Phosphatidylglycerol/phosphatidylinositol transfer protein: notes on a 66-residue minibinder

The starting design is a small helical protein set against the phosphatidylglycerol/phosphatidylinositol transfer protein from Agaricales; the target sequence shown may be one domain of it. Every structure and every verdict on binding here is computed, and nothing has been measured.

Target: MKFTALFSLLSVAATVTAQNIALSFPTANATVTAGQNTTVQVSFPNSLTSVQHVSLVISLASCGQANECPSSAYETLGTPMYVGGFDPQYHESALPPYQNFSVQIPEGTAEGTNLLTVAHFMLLGASFVPILDFSNATVYATSA
Starting design: DQEIIKKGLEKSLKILERIFKKGRFTVAYKILFYKGIDELEEKVNLDEDTKKIIARIRKLLEKYKN

Structure prediction before any mutation:
């Protein structure tokens, strides 16, 4: 009975070590302008488990004429606006580490709802468990 | 632990296969995975089963050069 509880606690600790990136900005339905830069803030909450941040992609996909983005928009990265590393840092002591990215909204971006997706590849913990993680927000694109 | 790494890679492979089936694979997604797999192979002495999963991921990434 006590050993069973220890295994259950260990399992919960393992699931807690599976961390997600958080997209702090833009917020859902924020307005972005084709051809102009916007700030994307990506946070990574601290945990007891070490993380190797390997790569990050920030991309934009059109949702067409629908008010809600179709599943196909969530299943692709779309047009990349950033491809590179991820090095979140502390800035304010009360906030988790984050990195700001200044990305240009493509000039050909379709007006209306678009899905902004952040894709993150990391190696989690001392065992270097490979994790592919996504965070996204709908944004409204306007013409310049 | 090799088993945890293998399970993580199997989940990643299933995601890639679904994306390929939908025809929405991009070069940015290739870069994301190549960097991740290269770093993993550098840091960990992987067993043969895990190396086979990596080989399948690499073949899938190379099949679509766009």
């Amino acid at each position: 009975m006590k050993f069973t509880a220890l295994f259950s606690l260990l399992s919960v600790a393992a699931t807690v070590t599976a961390q997600n990136i958080a997209l702090s900005f833009p917020t859902a339905n924020a307005t972005v302008t084709a051809g102009q830069n916007t700030t994307v803030q990506v946070s990574f909450p601290n945990s007891l488990t070490s993380v190797q941040h390997v790569s990050l992609v920030i991309s934009l996909a059109s949702c067409g004429q629908a008010n809600e983005c179709p599943s196909s928009a969530y299943e692709t990265l779309g047009t990349p606006m950033y491809v590179g590393g991820f090095d979140p840092q502390y800035h304010e002591s009360a906030l988790p580490p984050y990195q700001n990215f200044s990305v240009q909204i493509p000039e050909g971006t379709a007006e209306g709802t678009n899905l902004l997706t952040v894709a993150h590849f990391m190696l989690l913990g001392a065992s270097f468990v490979p994790i592919l993680d996504f965070s996204n927000a709908t944004v409204y694109a306007t013409s310049a | 632990d090799q088993e945890i790494i293998k399970k993580g890679l199997e989940k990643s492979l299933k995601i890639l296969e679904r994306i390929f089936k939908k025809g929405r694979f991009t070069v940015a997604y290739k870069i994301l995975f190549y960097k991740g797999i290269d770093e993993l192979e550098e840091k960990v002495n992987l067993d043969e089963d895990t190396k086979k999963i990596i080989a399948r991921i690499r073949k899938l990434l190379e099949k679509y050069k766009n």

Two binder helices lie across a largely greasy face of the target. On helix 1, Ile4, Ile5, Leu9 and Ile15 run along the target's Val129, Pro130 and Leu132, while Arg18 and Lys22 form salt bridges with its Glu75. On helix 2, Leu32 sits centrally, its backbone hydrogen-bonded to the target's Ser55 and its side chain among Val57, Ala119, Phe121 and Leu132. Further along, Leu40 meets the target's Leu123 and Phe128. Each variant below is built on the incumbent, the best design so far.

1. The likely effect of alanine 28 to isoleucine together with leucine 40 to arginine is that predicted binding gets weaker than the incumbent's, so neither is kept. Both residues are on helix 2: Ala28 touches the target's Val57 and Pro80, and Leu40 its Leu123 and Phe128. The variant's modelled pose is too uncertain to read new contacts. One plausible reason is that arginine brings charge to a greasy spot, but the pair can't be separated.

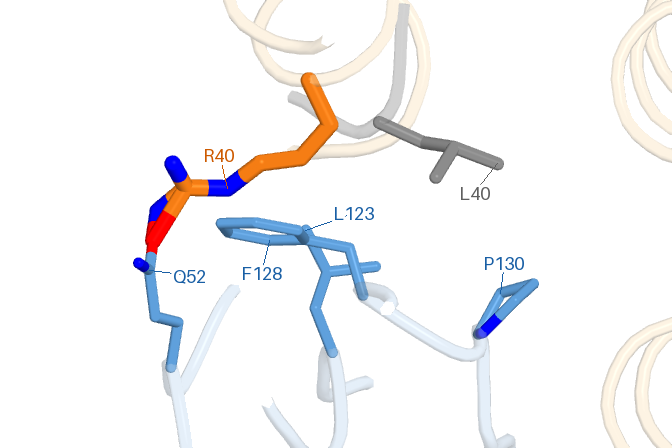
Leucine 40 to arginine, with the old side chain gray, the new one orange and the target's Gln52, Leu123, Phe128 and Pro130 blue. Here and below, any dashes link polar atoms that lie close in one sampled model; the text goes by what most predictions agree on, which may be fewer bonds.

2. Quick pass on threonine 26 to methionine with leucine 40 to aspartate: the pair seems to hurt predicted binding, and the incumbent stays. Thr26, in the loop between the helices, only grazes the target's Thr76 and Gly78, whereas Leu40 rests on Leu123 and Phe128. Again the model settles on no reliable placement. Aspartate's negative charge probably suits those greasy neighbours poorly, though methionine 26 may share the blame.

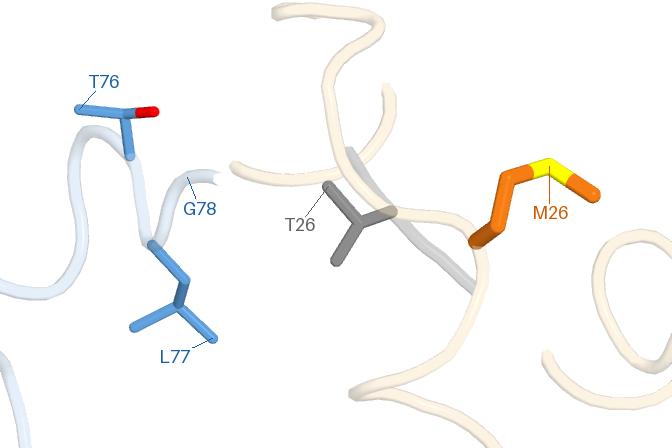
Threonine 26 to methionine, beside the target's Thr76, Leu77 and Gly78.

3. Swap in isoleucine 5 to asparagine and isoleucine 15 to valine, and the binder ends up with weaker predicted binding than the incumbent; both are dropped. In helix 1, Ile5 covers the target's Pro130 and Ile15 its Leu132. The variant's pose is not trustworthy enough to show what replaces them. Asparagine is polar and valine smaller, so lost greasy contact is a fair guess, with no way to divide it between the two.

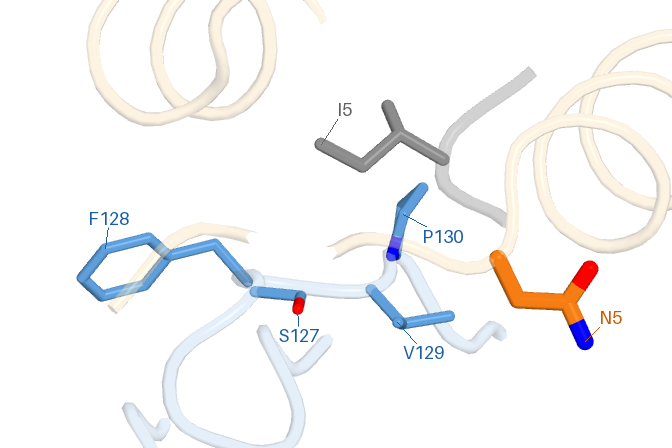
Isoleucine 5 to asparagine, laid onto the earlier design's pose, near the target's Ser127, Phe128, Val129 and Pro130.

4. In terms of predicted binding, tyrosine 29 to methionine is neither a gain nor a loss relative to the incumbent, and it is not carried forward. This helix 2 residue touches the target's Leu77 as tyrosine; as methionine it keeps that contact and adds Phe134. Elsewhere, Arg18 loses its salt bridge with the target's Glu75, and Arg24 its contact with Thr76. The gain and losses may roughly cancel.

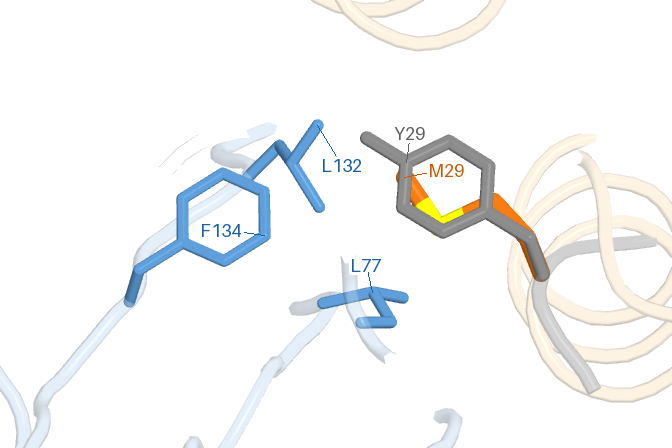
Tyrosine 29 to methionine, with the target's Leu77, Leu132 and Phe134.

5. The isoleucine 4 to methionine variant, modelled in complex with the target, is seemingly a far stronger binder than the incumbent, and it becomes the new one. Position 4 is near the start of helix 1, and both side chains lie against the target's Val129. Methionine is just as greasy and more flexible, but the listed contact is unchanged and does not explain so large a predicted gain.

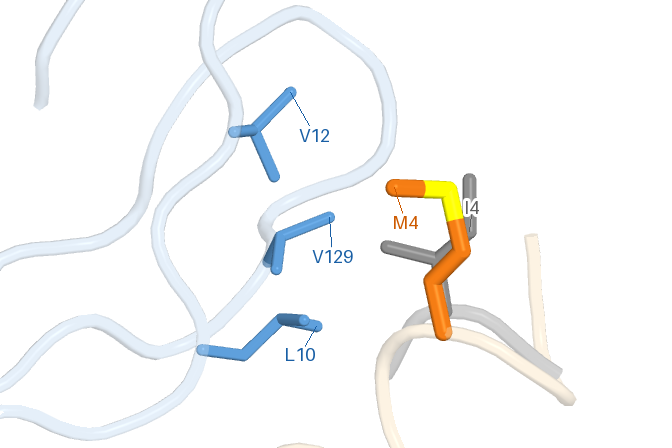
Isoleucine 4 to methionine, with the target's Leu10, Val12 and Val129.

6. The likely effect of leucine 32 to valine is that predicted binding gets weaker, so leucine stays. In the incumbent, Leu32 bonds through its backbone to the target's Ser55 and lies on Val57, Ala119 and Leu132. Valine keeps Val57 and reaches Phe121, but loses the rest, and Lys22 loses its salt bridge with the target's Glu75. Valine is smaller and probably fills this central spot less well.

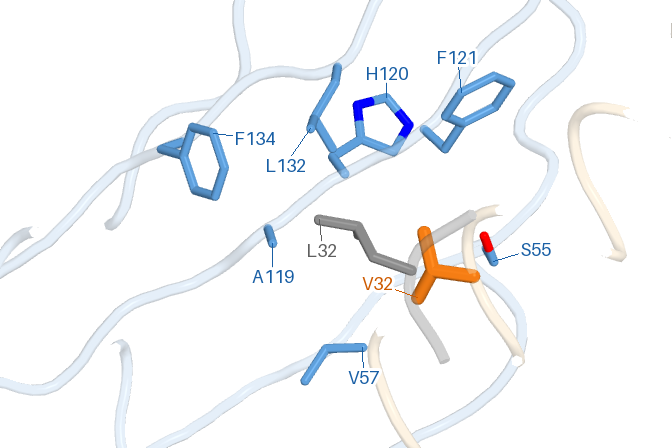
Leucine 32 to valine, among the target's Ser55, Val57, Ala119, His120, Phe121, Leu132 and Phe134.

7. Quick pass on lysine 11 to tyrosine with arginine 18 to asparagine: the pair seems to hurt predicted binding badly, and neither is kept. Both positions are on helix 1. In the incumbent's model neither side chain holds a lasting contact with the target, and neither replacement finds one. The substitutions remove two positive charges, but the contacts do not explain the size of the drop.

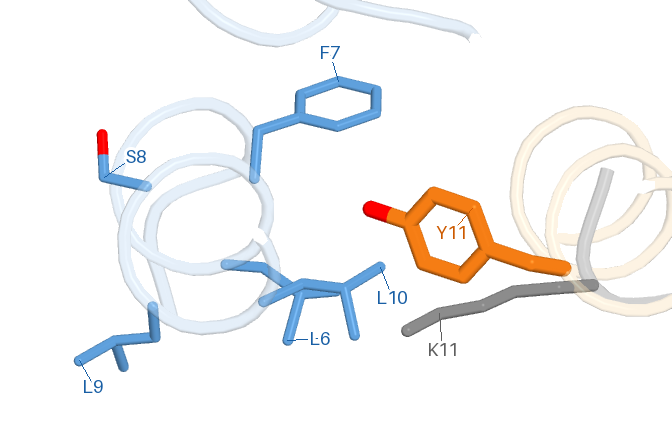
Lysine 11 to tyrosine, with the target's Leu6, Phe7, Ser8, Leu9 and Leu10.

8. Swap in leucine 40 to isoleucine and the binder ends up with weaker predicted binding than the incumbent, which keeps leucine. Here the substitution stands alone, on helix 2. Leucine touches the target's Leu123; isoleucine holds that contact and adds Pro130. The two side chains are equally greasy and differ only in shape, so the contacts offer no explanation. Shape may matter here, but that is a guess.

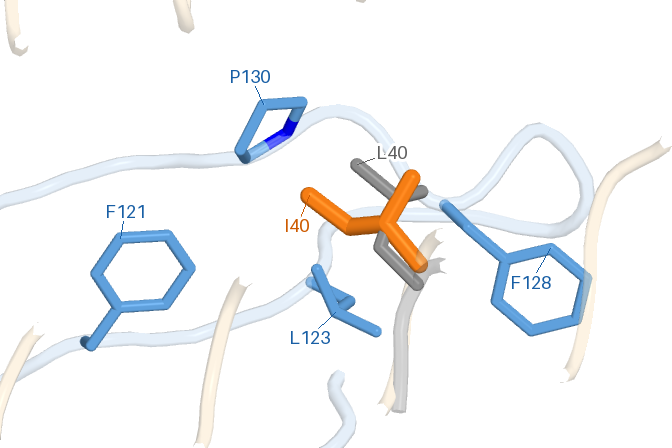
Leucine 40 to isoleucine, with the target's Phe121, Leu123, Phe128 and Pro130.

9. In terms of predicted binding, serine 12 to isoleucine is an improvement over the incumbent, and it is carried forward. Ser12, on helix 1, has no lasting contact with the target. Isoleucine reaches Phe121, Pro130 and Leu132, while the binder's Ile15 and Arg18 newly touch the target's Tyr74, Arg18 also hydrogen-bonding to it. A larger, greasy side chain likely suits these greasy neighbours better than small, polar serine.

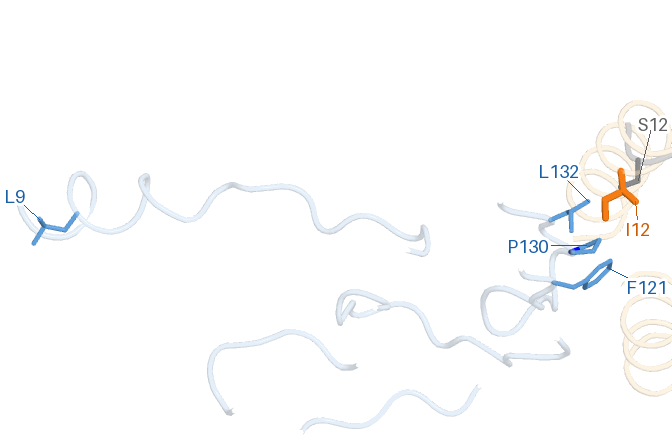
Serine 12 to isoleucine, with the target's Leu9, Phe121, Pro130 and Leu132.

10. The variant combining isoleucine 12 to leucine, isoleucine 31 to methionine and glutamate 39 to tyrosine, modelled in complex with the target, is seemingly no different from the incumbent as a binder; none is kept. Leu12 holds the target's Phe121 and Leu132 but drops Pro130. On helix 2, Met31 adds Pro80 to Val83, and Tyr39 adds a hydrogen bond to Gln52 while keeping Val54 and Leu123. Meanwhile, Ile15 loses Tyr74 and Leu132. Mixed gains and losses fit a level result.

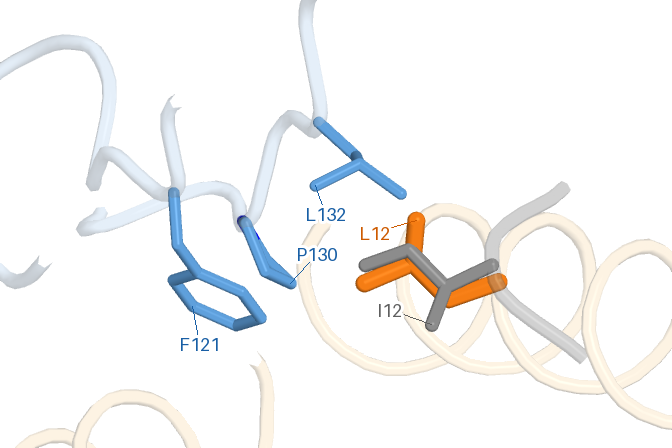
Isoleucine 12 to leucine, with the target's Phe121, Pro130 and Leu132.

11. The likely effect of arginine 24 to glutamine together with lysine 35 to leucine is that predicted binding gets stronger, and both join the incumbent. In the loop between helices, Arg24 only brushes the target's Leu77; Gln24 lies against Glu75 and Leu77, and its side chain hydrogen-bonds to Leu77's backbone. On helix 2, residue 35 touches Ser55 before and after. Glutamine's polar, uncharged side chain may suit the loop, but leucine 35 could also contribute.

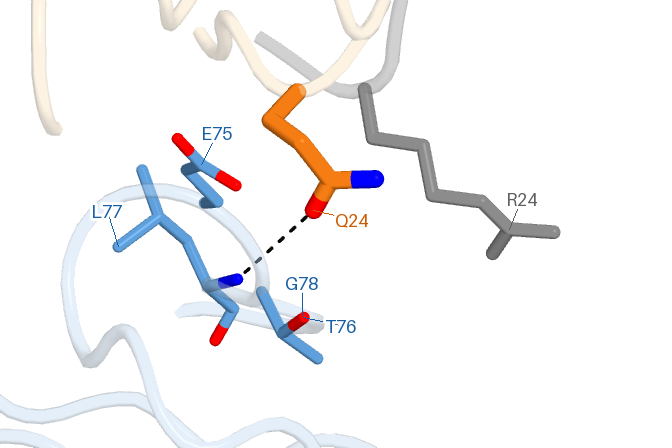
Arginine 24 to glutamine, with the target's Glu75, Thr76, Leu77 and Gly78.

12. Quick pass on leucine 32 to proline: it seems to hurt predicted binding badly, and leucine stays. The backbone hydrogen bond to the target's Ser55 survives and Val83 is gained, but contact with Leu56 and Phe121 goes. Gln24 also loses its hold on Leu77, and Ala28 its touch on Val57. Proline fits poorly inside a helix, which probably disturbs the surroundings.

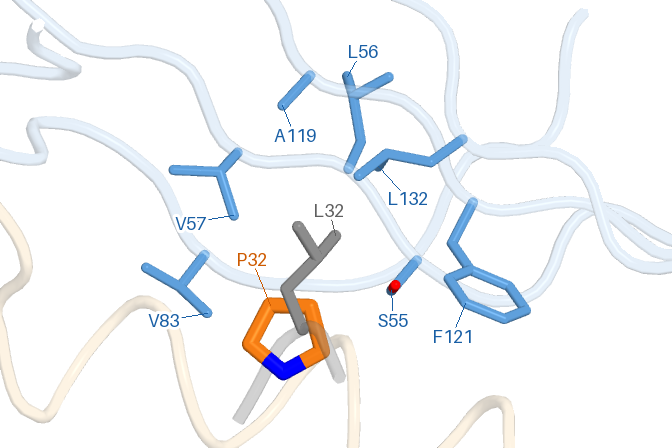
Leucine 32 to proline, among the target's Ser55, Leu56, Val57, Val83, Ala119, Phe121 and Leu132.

13. Swap in leucine 32 to asparagine and the binder ends up with far weaker predicted binding than the incumbent, so this too is dropped. Asparagine's side chain adds a hydrogen bond to the target's Ser55 beside the backbone one, and still touches Val57. It gives up Leu56 and Phe121, while Ile15 loses Leu132 and Gln24 loses Leu77. The new polar bond probably doesn't repay the lost greasy contact.

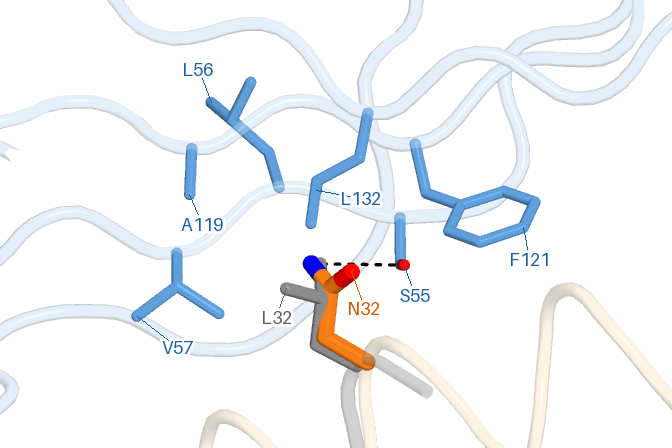
Leucine 32 to asparagine, among the target's Ser55, Leu56, Val57, Ala119, Phe121 and Leu132.

14. In terms of predicted binding, glutamate 39 to glutamine with leucine 40 to serine is a large step backward from the incumbent, which keeps both residues. On helix 2, Glu39 hydrogen-bonds to the target's Gln52 and touches Val54 and Leu123; Leu40 covers Leu123 and Pro130. No dependable pose emerges for the variant. Serine is small and polar, a likely poor substitute for leucine, but the share due to glutamine is unknown.

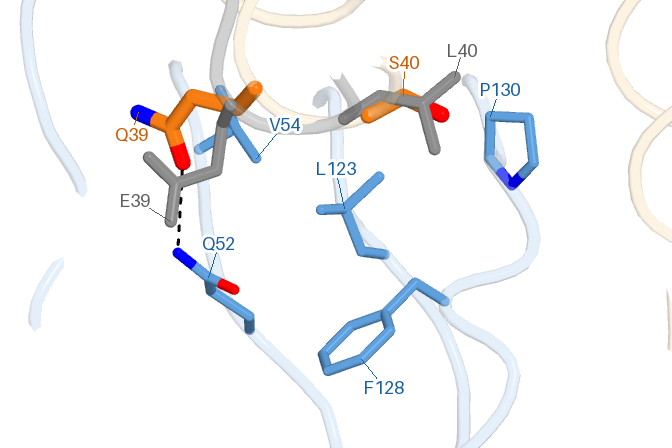
Glutamate 39 to glutamine and leucine 40 to serine, with the target's Gln52, Val54, Leu123, Phe128 and Pro130.

15. The variant with isoleucine 5 to threonine, leucine 32 to lysine and leucine 35 to methionine, modelled in complex with the target, is seemingly a far weaker binder than the incumbent; none is kept. Thr5 keeps Pro130 and its side chain hydrogen-bonds to Ser127's backbone. The binder shifts, however, and residues 32 and 35 lose their hold on the target, including Ser55. Charged lysine in a greasy spot is a plausible cause, but the three are not separated.

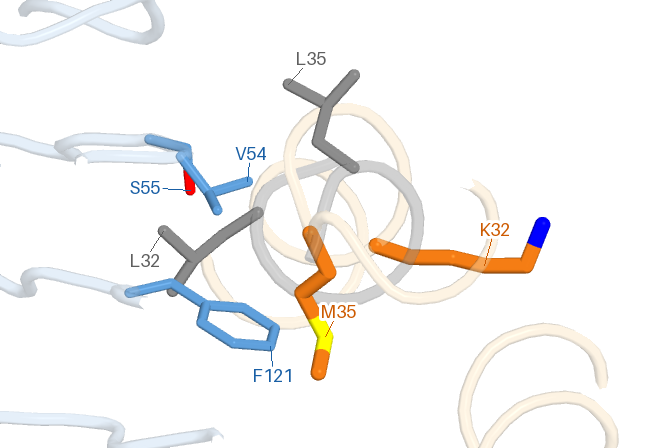
Leucine 32 to lysine and leucine 35 to methionine, with the old binder laid onto the new pose, near the target's Val54, Ser55 and Phe121.

16. The likely effect of glycine 8 to asparagine, phenylalanine 20 to isoleucine and tyrosine 29 to methionine together is that predicted binding gets stronger, and all three are carried forward. On helix 1, Gly8 grazes the target's Pro130, while Asn8 rests on Val129 and Pro130; residue 20 has no lasting contact either way. Met29 keeps Val57, Leu77 and Ala119 but loses tyrosine's hydrogen bond to Ser59. Asparagine's larger side chain may help, though the gain belongs to the trio.

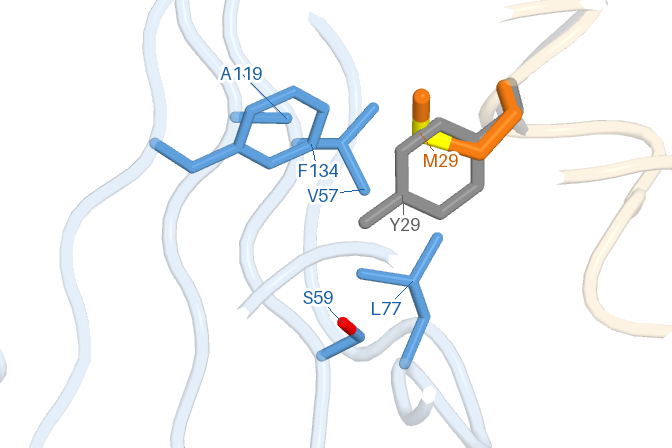
Tyrosine 29 to methionine, with the target's Val57, Ser59, Leu77, Ala119 and Phe134.

17. Quick pass on glycine 36 to valine: it seems to hurt predicted binding badly, and glycine stays. Gly36, on helix 2, passes close to the target's Val54, Ser55 and Phe121. Valine settles on Phe121, but at the other end Lys22 and Gln24 lose Glu75, and Gln24 its hydrogen bond to Leu77's backbone. The added bulk probably crowds a tight spot.

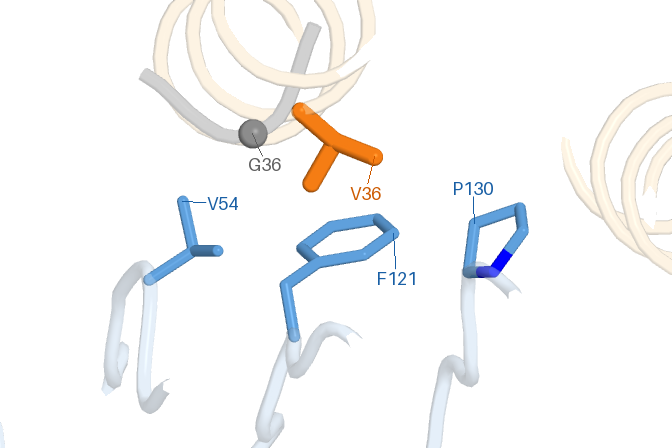
Glycine 36 to valine, with the target's Val54, Phe121 and Pro130.

The best design overall is the variant from paragraph 16, predicted to bind far better than the start. It carries methionine 4, asparagine 8, isoleucine 12, isoleucine 20, glutamine 24, methionine 29 and leucine 35.

Final design: DQEMIKKNLEKILKILERIIKKGQFTVAMKILFYLGIDELEEKVNLDEDTKKIIARIRKLLEKYKN

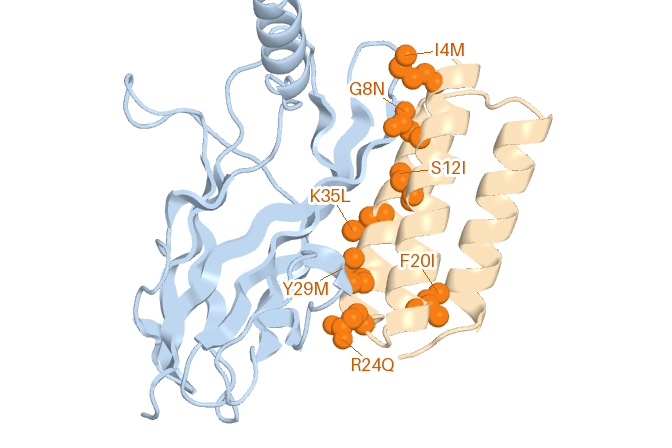
The whole final complex, with the target pale blue, the binder pale orange and the side chains that differ from the start as orange spheres.

What this target wants, as far as the predictions go, is a greasy binder face with a few well-placed polar contacts. They favor leucine at 32, where valine, proline and asparagine each do worse alone, and leucine at 40, where even isoleucine falls short. Charged or small polar residues at 40 appear only in losing pairs, so their own cost is less certain. On helix 1, the predictions favor methionine at 4 and a sizeable greasy residue at 12: isoleucine beats serine, while leucine appears only in a level trio. Keeping isoleucine at 5 and 15 looks prudent, though their replacements were never tested alone. Glutamine at 24 offers the loop a polar partner, but its gain is shared with leucine 35. Position 29 seems to tolerate tyrosine or methionine. Glycine at 36 is best left without added bulk. New contacts alone are a poor guide: isoleucine 40 and valine 36 each gain one and still lose.